Q: The target is the TubC N-terminal docking domain-containing protein from Phycisphaerae, whose sequence here may be one domain of it: MNAVTPDTVEGLLAELDALCIQLHADGDRLCFRPHEAVTADLAARLKTHKAKLLVEVAKRAALDRRMAEQLAQLVPYLTPDGRTVWIHPGHRGWLERHGLL
The starting binder is a nanobody: QVQLQESGGGLVQAGGSLRLSCAASGRTSGISIMGWFRQAPGKEREFVAAVVTSDGSTYNADSVKGRFTISRDNAKNTVSLQMNSLKPEDTAVYYCAAIAWLWSSPNPNLYWGQGTQVTVSS

Backbone model:
Amino acid sequence: MNAVTPDTVEGLLAELDALCIQLHADGDRLCFRPHEAVTADLAARLKTHKAKLLVEVAKRAALDRRMAEQLAQLVPYLTPDGRTVWIHPGHRGWLERHGLL
Amino acid sequence: QVQLQESGGGLVQAGGSLRLSCAASGRTSGISIMGWFRQAPGKEREFVAAVVTSDGSTYNADSVKGRFTISRDNAKNTVSLQMNSLKPEDTAVYYCAAIAWLWSSPNPNLYWGQGTQVTVSS
Repeated sequence: MNAVTPDTVEGLLAELDALCIQLHADGDRLCFRPHEAVTADLAARLKTHKAKLLVEVAKRAALDRRMAEQLAQLVPYLTPDGRTVWIHPGHRGWLERHGLL
Repeated sequence: QVQLQESGGGLVQAGGSLRLSCAASGRTSGISIMGWFRQAPGKEREFVAAVVTSDGSTYNADSVKGRFTISRDNAKNTVSLQMNSLKPEDTAVYYCAAIAWLWSSPNPNLYWGQGTQVTVSS
């Protein structure tokens, strides 16, 4: 079978990982670094999917902010078997009820 | 794989200042959060501060708010912690941490440095 892979957002994201290319948004502009690692062909494919890629970038940035906020709220919890785990205070009861602590 | 190396720890008198640095190397392209934790003798490792790479937002633990400032060098994958008005209770091993994503993976990875000792004498 010819290894023609569909040009999809998922495939492009995997390619960016393999090439160690970072994406970010500057307003409605999709930016990438290092700029010299992006060939004309790759740049054209990124442009074709720009709107969807901007959504993915925004989603990842929001997840990063939420994770950083949660890190600032984490407290240590000493499990009955002597391990220390960092948990969000609002999740303690749920975790205890399900034996995950 | 991400490697983190802290520097700048040492002995300082109460009320003094110290600046820690952490350099990331290896596969750094996916680093999205860098930050600091600390662990004092006989205590649990606790969050100190973090910076989000994408927008530069910073987050501080209440215990260090107003005294410690985290910053990131955009070009170098380094993060610094400026520690002012130091107190003996700030004595701890300070660990750099990094959270990194691959675009193709739903799960982040957490990386730790080896730690650098900060000792605040009264």
Where does it sit on the target?

A: Mostly on target helices. One stretch offers Leu13, Ala14, Leu16 and Asp17, leading into a loop with Cys20 and Ile21. Another runs from Glu56 to Ala72 and mixes greasy residues such as Met67 and Leu71 with charged ones such as Arg60, Asp64 and Arg65. All three binding loops (CDRs) take part, with some framework help near target Trp86. Binder residues are numbered sequentially along the chain. Nothing here is measured: the structures are computed, and each effect is judged from how a structure prediction model scores the interface.

Q: Trial 1 is Asp55 to His, in CDR2. Asp55 forms a salt bridge with target Arg65. I would appreciate knowing whether this substitution tends to improve or spoil binding.

A: It is predicted to spoil it, so Asp55 stays. His55 makes only slight contact with Arg65. The likely reason is charge: aspartate is negative and suits a positive arginine, while histidine is mostly neutral or positive. Some backbone contacts of binder Trp103 also shift.

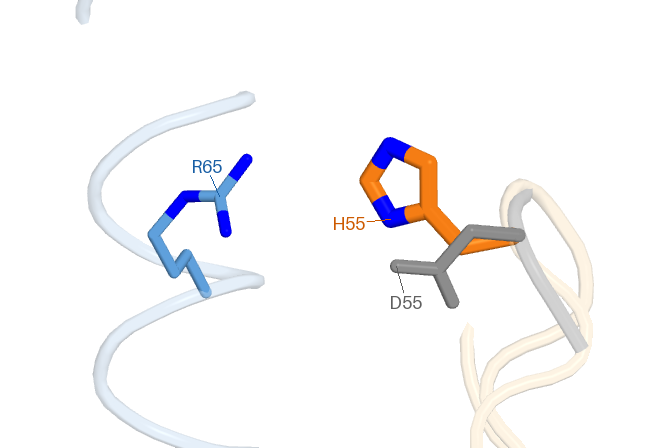
Asp55 to His beside target Arg65, with the old side chain gray, the new one orange and the target blue. In every panel, a dashed line is a polar contact in that particular model; only those that persist from model to model count as bonds in the text.

Q: Trial 2 is Leu102 to Ser, in CDR3, where Leu102 rests against target Asp17. Should I expect it to leave binding intact, or change it?

A: Change it, for the better, in the prediction. The working design now carries Ser102. The serine has only light contact with Asp17 and Arg60, while neighbouring Trp103 also packs against target Glu56. That added packing may help, but the contacts don't settle why the swap is favored.

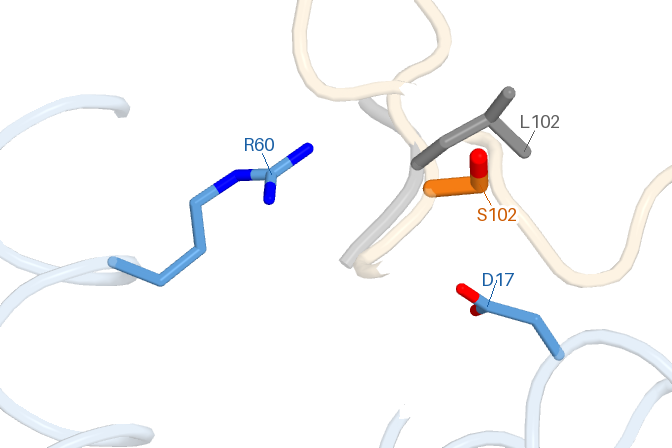
Leu102 to Ser, with target Asp17 and Arg60.

Q: Trial 3 is Val52 to Tyr, in CDR2. Val52 packs against target Asp64 and Arg65. Tell me whether the substitution affects how the binder binds.

A: It seems to: predicted binding weakens greatly, and Val52 is kept. The model settles on no reliable placement for this variant, so there are no new contacts to interpret. A plausible inference is that tyrosine is too bulky for a spot that valine fills.

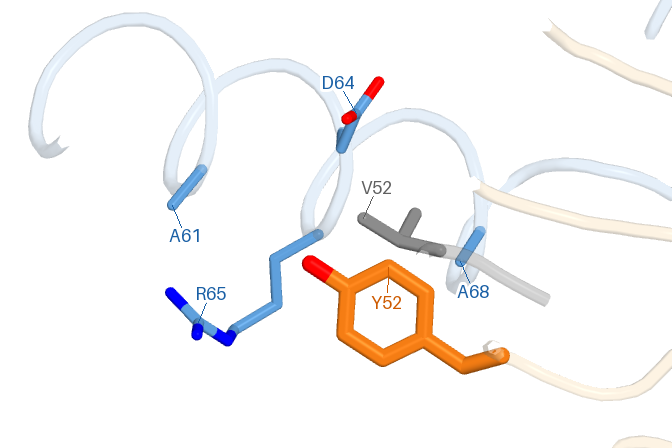
Val52 to Tyr, with target Ala61, Asp64, Arg65 and Ala68.

Q: Trial 4 is Val52 to Phe, at the same position and with the same valine contacts at stake. True or false: it would boost affinity for the target.

A: False; predicted affinity goes down, again by a large margin, and Val52 remains. Here too the modelled pose is unreliable. Phenylalanine lacks tyrosine's hydroxyl, so that group alone is unlikely to be the problem; the size of the ring is the likelier one.

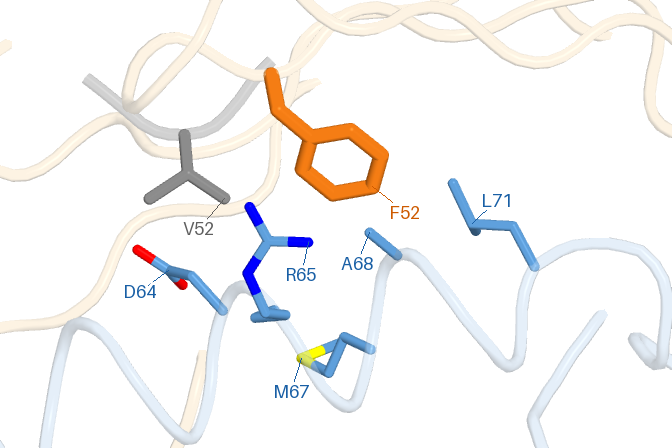
Val52 to Phe, with target Asp64, Arg65, Met67, Ala68 and Leu71.

Q: Trial 5 is Ser32 to Glu, in CDR1. Ser32 hydrogen-bonds to target Asp64. Does the substitution make this a weaker binder?

A: Yes, much weaker, by prediction, so Ser32 stays. Glu32 does gain a salt bridge with target Arg60, but it also puts a negative charge close to Asp64, which is negative too. That repulsion probably outweighs the gain. Binder Ser29 also loses its backbone hydrogen bond to target Gln22.

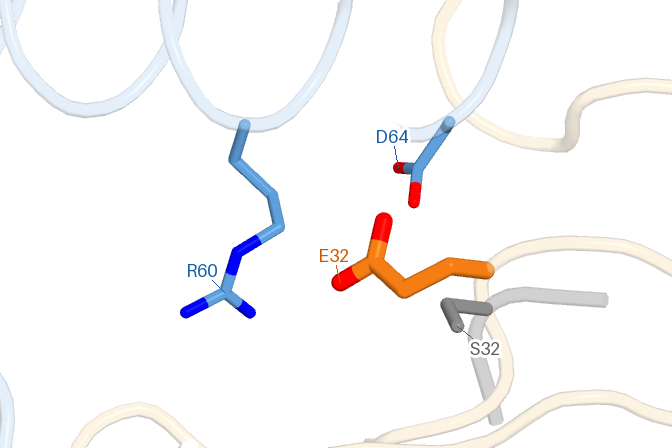
Ser32 to Glu, with target Arg60 and Asp64.

Q: Trial 6 is Trp103 to Met, in CDR3. Trp103 packs against target Leu13, Asp17, Glu56, Val57 and Arg60, and its backbone hydrogen-bonds to Asp17. Is the effect on affinity positive, negative, or null?

A: Negative, in the prediction; Trp103 stays. Met103 still packs on Leu13 and Asp17 and reaches Leu16, Gln22 and Leu23, but it gives up Glu56, Val57 and the packing on Arg60. Several contacts elsewhere rearrange, some gained and some lost. Methionine probably cannot replace the broad aromatic surface of tryptophan.

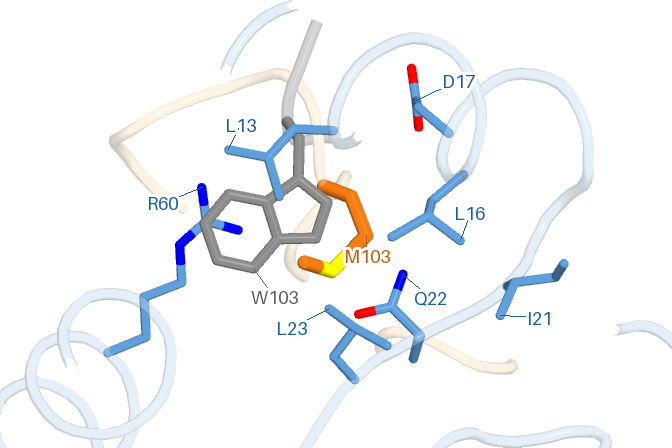
Trp103 to Met, with target Leu13, Leu16, Asp17, Ile21, Gln22, Leu23 and Arg60.

Q: Trial 7 is Ser29 to Tyr, in CDR1. Ser29 packs on target Cys20, and its backbone hydrogen-bonds to Gln22. Does this substitution tend to improve or spoil binding?

A: It is predicted to improve it, and Tyr29 joins the working design. The new side chain hydrogen-bonds to Asp17 and to the backbone of Ile21, and packs on Asp17, Cys20 and Ile21. Tyrosine likely suits this spot because it offers both an aromatic face and a polar hydroxyl.

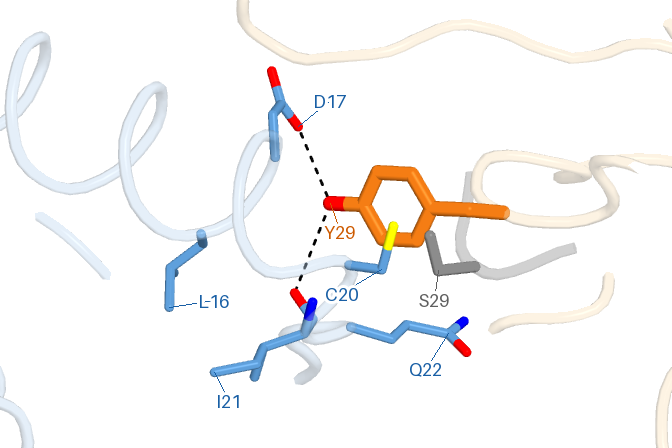
Ser29 to Tyr, with target Leu16, Asp17, Cys20, Ile21 and Gln22.

Q: Trial 8 is Pro106 to Gln, in CDR3, where Pro106 just grazes target Arg60. Should I expect binding to stay intact, or change?

A: It should stay about the same, according to the model, so Pro106 is retained. Gln106 has no lasting contact with the target. Tyr29 loses its hydrogen bond to the backbone of Ile21 in this model, yet the overall prediction hardly moves.

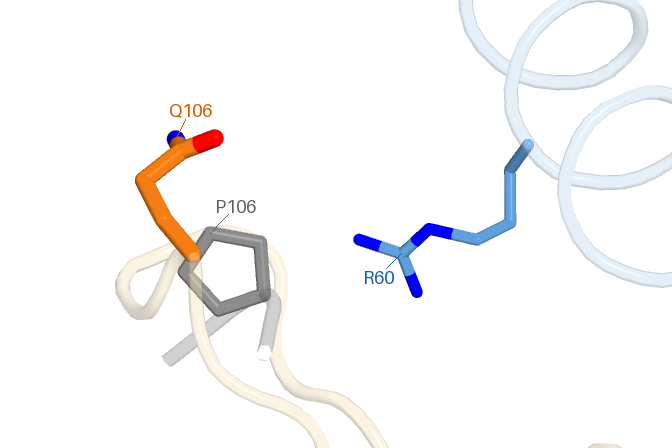
Pro106 to Gln, with target Arg60.

Q: Trial 9 is Tyr29 to Leu, which would remove the tyrosine that bonds to Asp17 and the Ile21 backbone. Tell me whether that affects binding.

A: It seems to: predicted binding weakens, and Tyr29 stays. Leu29 packs on Cys20 and Gln22 but makes neither of the tyrosine's hydrogen bonds, as expected of a purely greasy side chain. Binder Trp101 also loses its hydrogen bond to Asp64, so the drop may not come from position 29 alone.

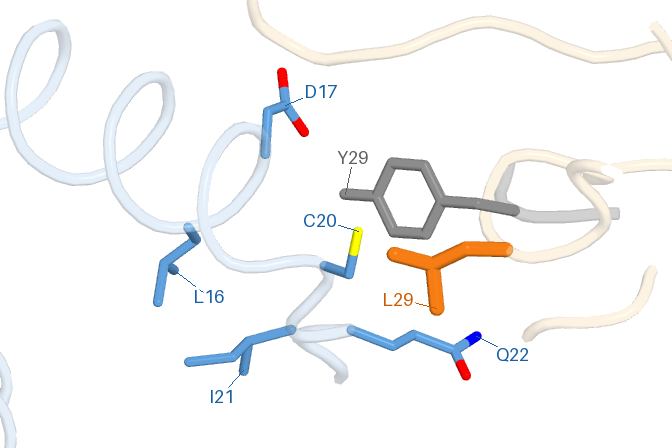
Tyr29 to Leu, with target Leu16, Asp17, Cys20, Ile21 and Gln22.

Q: Trial 10 is Pro108 to Tyr, late in CDR3. Pro108 packs on target Met67. True or false: it would boost affinity.

A: True; predicted affinity goes up, and Tyr108 enters the working design. It keeps the Met67 contact, packs on Asp64, and hydrogen-bonds to the Asp64 side chain and to the backbones of Leu63 and Asp64. The likely gain is polar bonding that proline's side chain cannot supply.

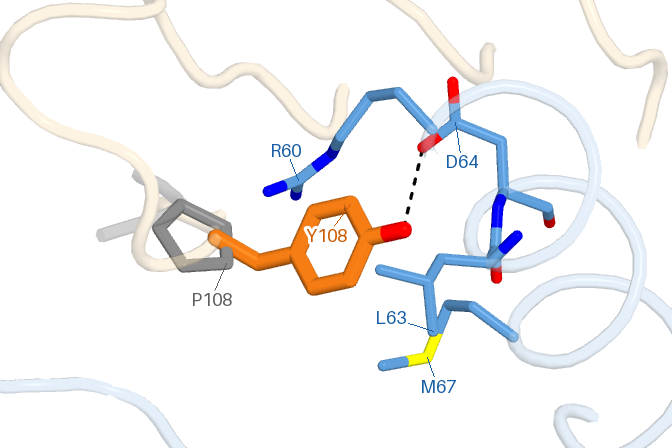
Pro108 to Tyr, with target Arg60, Leu63, Asp64 and Met67.

Q: Trial 11 is Ser102 to Leu, restoring the original residue now that Tyr29 and Tyr108 are present. Ser102 only lightly meets Asp17. Does this make a weaker binder?

A: No, predicted binding is about unchanged, and Ser102 is kept. Leu102 packs on Asp17 again, and binder Ser104 gains packing on Ala14. The advantage of serine seen in trial 2 does not show in this context, so it may depend on the rest of the interface.

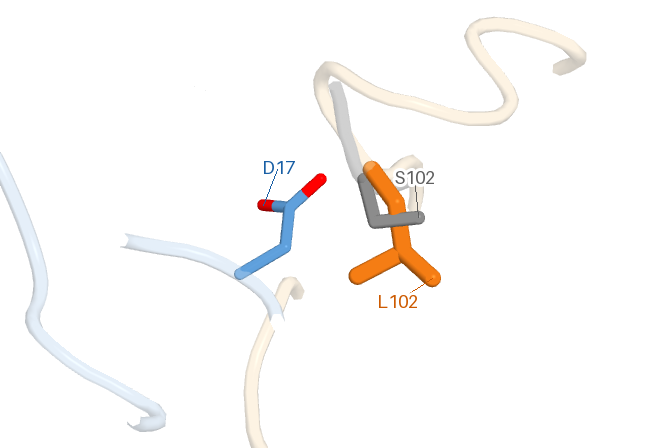
Ser102 to Leu, with target Asp17.

Q: Trial 12 is Ala100 to Gly, in CDR3. Ala100 has no steady contact with the target. Is the effect positive, negative, or null?

A: Null, or close to it, by prediction; Ala100 stays. Gly100 makes no steady contact either, which fits the flat result. Framework Glu46 gains packing on target Trp86, with no clear benefit.

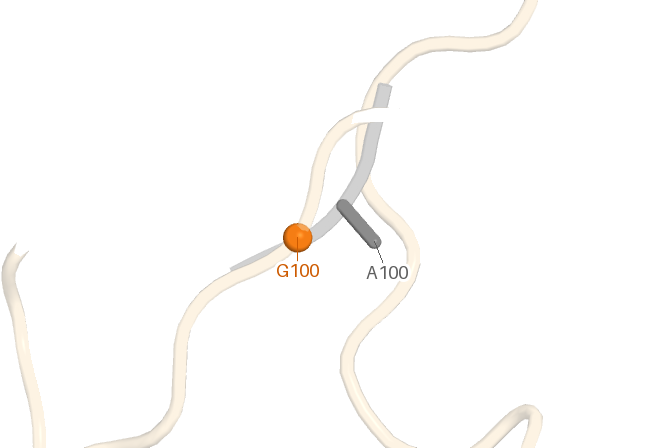
Ala100 to Gly, with no target residue close enough to draw.

Q: Trial 13 is Thr58 to Ile, in CDR2, another residue without steady target contact. Does it tend to improve or spoil binding?

A: Neither, as far as the model can tell, so Thr58 remains. Ile58 also stays clear of the target. Framework Phe37 picks up packing on Leu71, but the predicted strength is about the same.

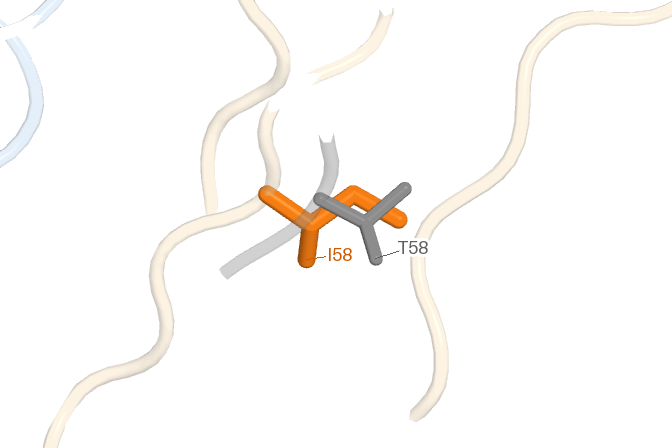
Thr58 to Ile, with no target residue close enough to draw.

Q: Trial 14 is Tyr29 to Arg, putting a positive charge where tyrosine bonds to Asp17 and the Ile21 backbone and packs on Cys20, Ile21 and Gln22. Should I expect a change?

A: Yes, for the worse, in the prediction, and Tyr29 stays. An arginine might be expected to pair with Asp17, but the model shows no such contact. Arg29 packs on Cys20, and its backbone hydrogen-bonds to Gln22. Losing the tyrosine's side-chain bonds and wider packing probably explains the drop.

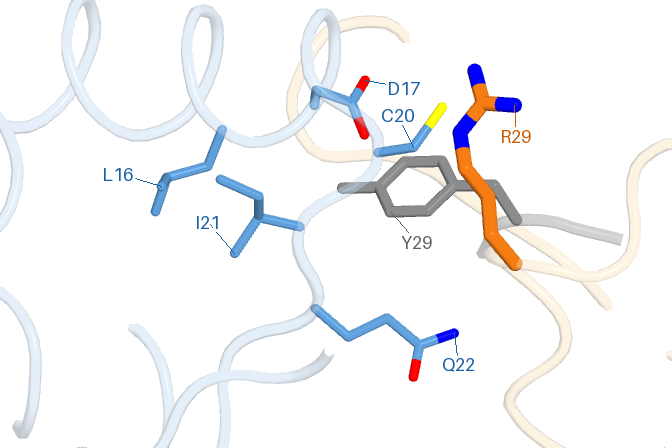
Tyr29 to Arg, with target Leu16, Asp17, Cys20, Ile21 and Gln22.

Q: Trial 15 is Ile33 to Trp, in CDR1. Ile33 packs on target Asp64, Met67 and Ala68. Tell me whether this affects binding.

A: It seems to: predicted binding weakens greatly, and Ile33 is kept. Trp33 packs on Leu71 instead, giving up all three original contacts, and Val52 loses its packing on Asp64. Tryptophan is probably too large for the place isoleucine occupies.

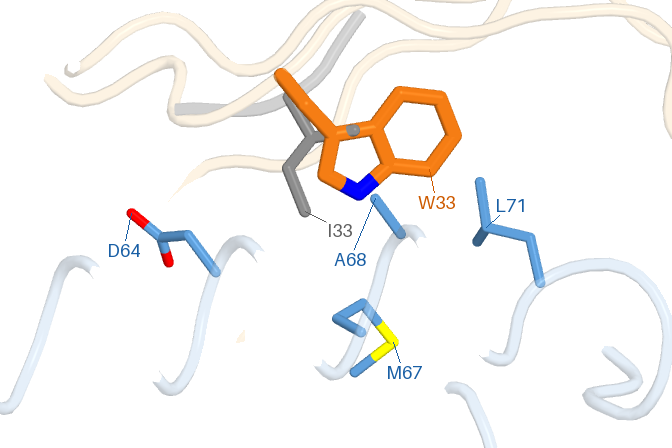
Ile33 to Trp, with target Asp64, Met67, Ala68 and Leu71.

Q: Trial 16 is Tyr108 to Glu, replacing the tyrosine that bonds to Asp64 and the Leu63 backbone and packs on Met67. True or false: it would boost affinity.

A: False; predicted affinity goes down, and Tyr108 stays. Glu108 keeps only the packing on Met67. A negative side chain is a poor partner for Asp64, which likely contributes. Framework Glu44 gains a salt bridge with target Arg92, but that does not rescue the prediction.

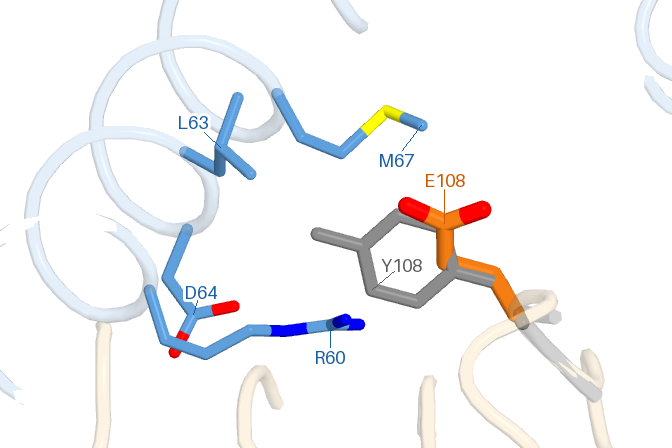
Tyr108 to Glu, with target Arg60, Leu63, Asp64 and Met67.

Q: Trial 17 is Asn109 to Glu, at the end of CDR3, where Asn109 has no steady target contact. Does it make a weaker binder?

A: No, predicted binding is about the same, and Asn109 stays. Glu109 makes no steady contact either, consistent with the small effect.

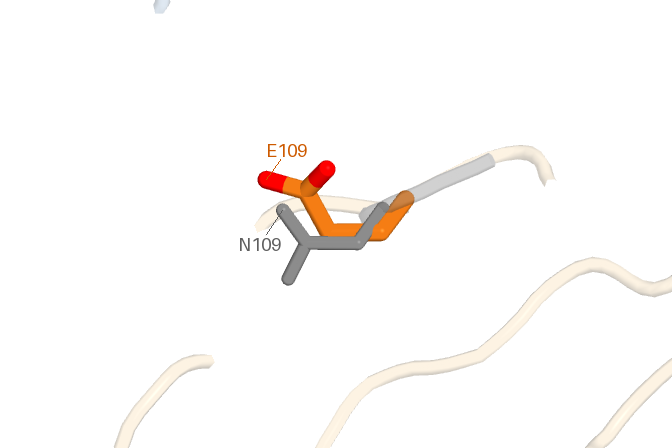
Asn109 to Glu, with no target residue close enough to draw.

Q: Which design is best overall?

A: The one carrying Ser102, Tyr29 and Tyr108, predicted to be far better than the start: QVQLQESGGGLVQAGGSLRLSCAASGRTYGISIMGWFRQAPGKEREFVAAVVTSDGSTYNADSVKGRFTISRDNAKNTVSLQMNSLKPEDTAVYYCAAIAWSWSSPNYNLYWGQGTQVTVSS

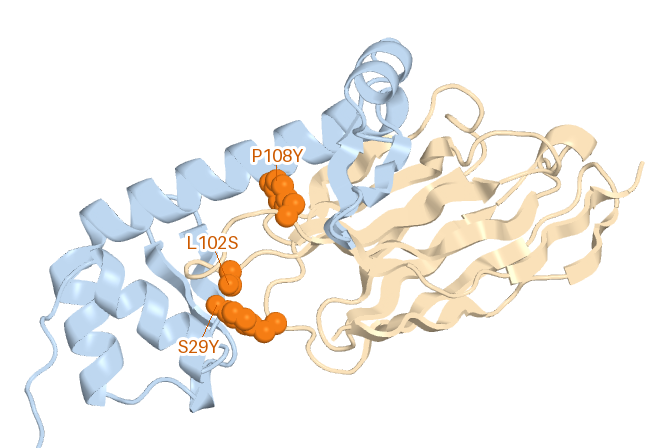
The whole final complex, target pale blue and binder pale orange, with the changed side chains as orange spheres.

Q: What does this target want from a binder?

A: The predictions favor tyrosine at positions 29 and 108, where it can pack and hydrogen-bond at once. At 29 it outranks serine, leucine and arginine, meeting Asp17 and the Ile21 backbone; at 108 it outranks proline and glutamate, meeting Asp64 and the Leu63 backbone. They favor a broad aromatic at 103, against the helix surface from Leu13 to Arg60, and an acid at 55 to pair with Arg65.

Positions 33 and 52 call for compact greasy side chains: the large aromatics tried there cost the most, along with glutamate at 32. Avoid adding negative charge near Asp64, since glutamate is disfavored at both 32 and 108, even when it finds an arginine elsewhere. Position 102 is less certain, with serine ahead of leucine in one context and level with it in another. The changes tried at 58, 100, 106 and 109 matter little, so these positions look tolerant, at least to those substitutions. Whether any of these designs truly binds remains unknown.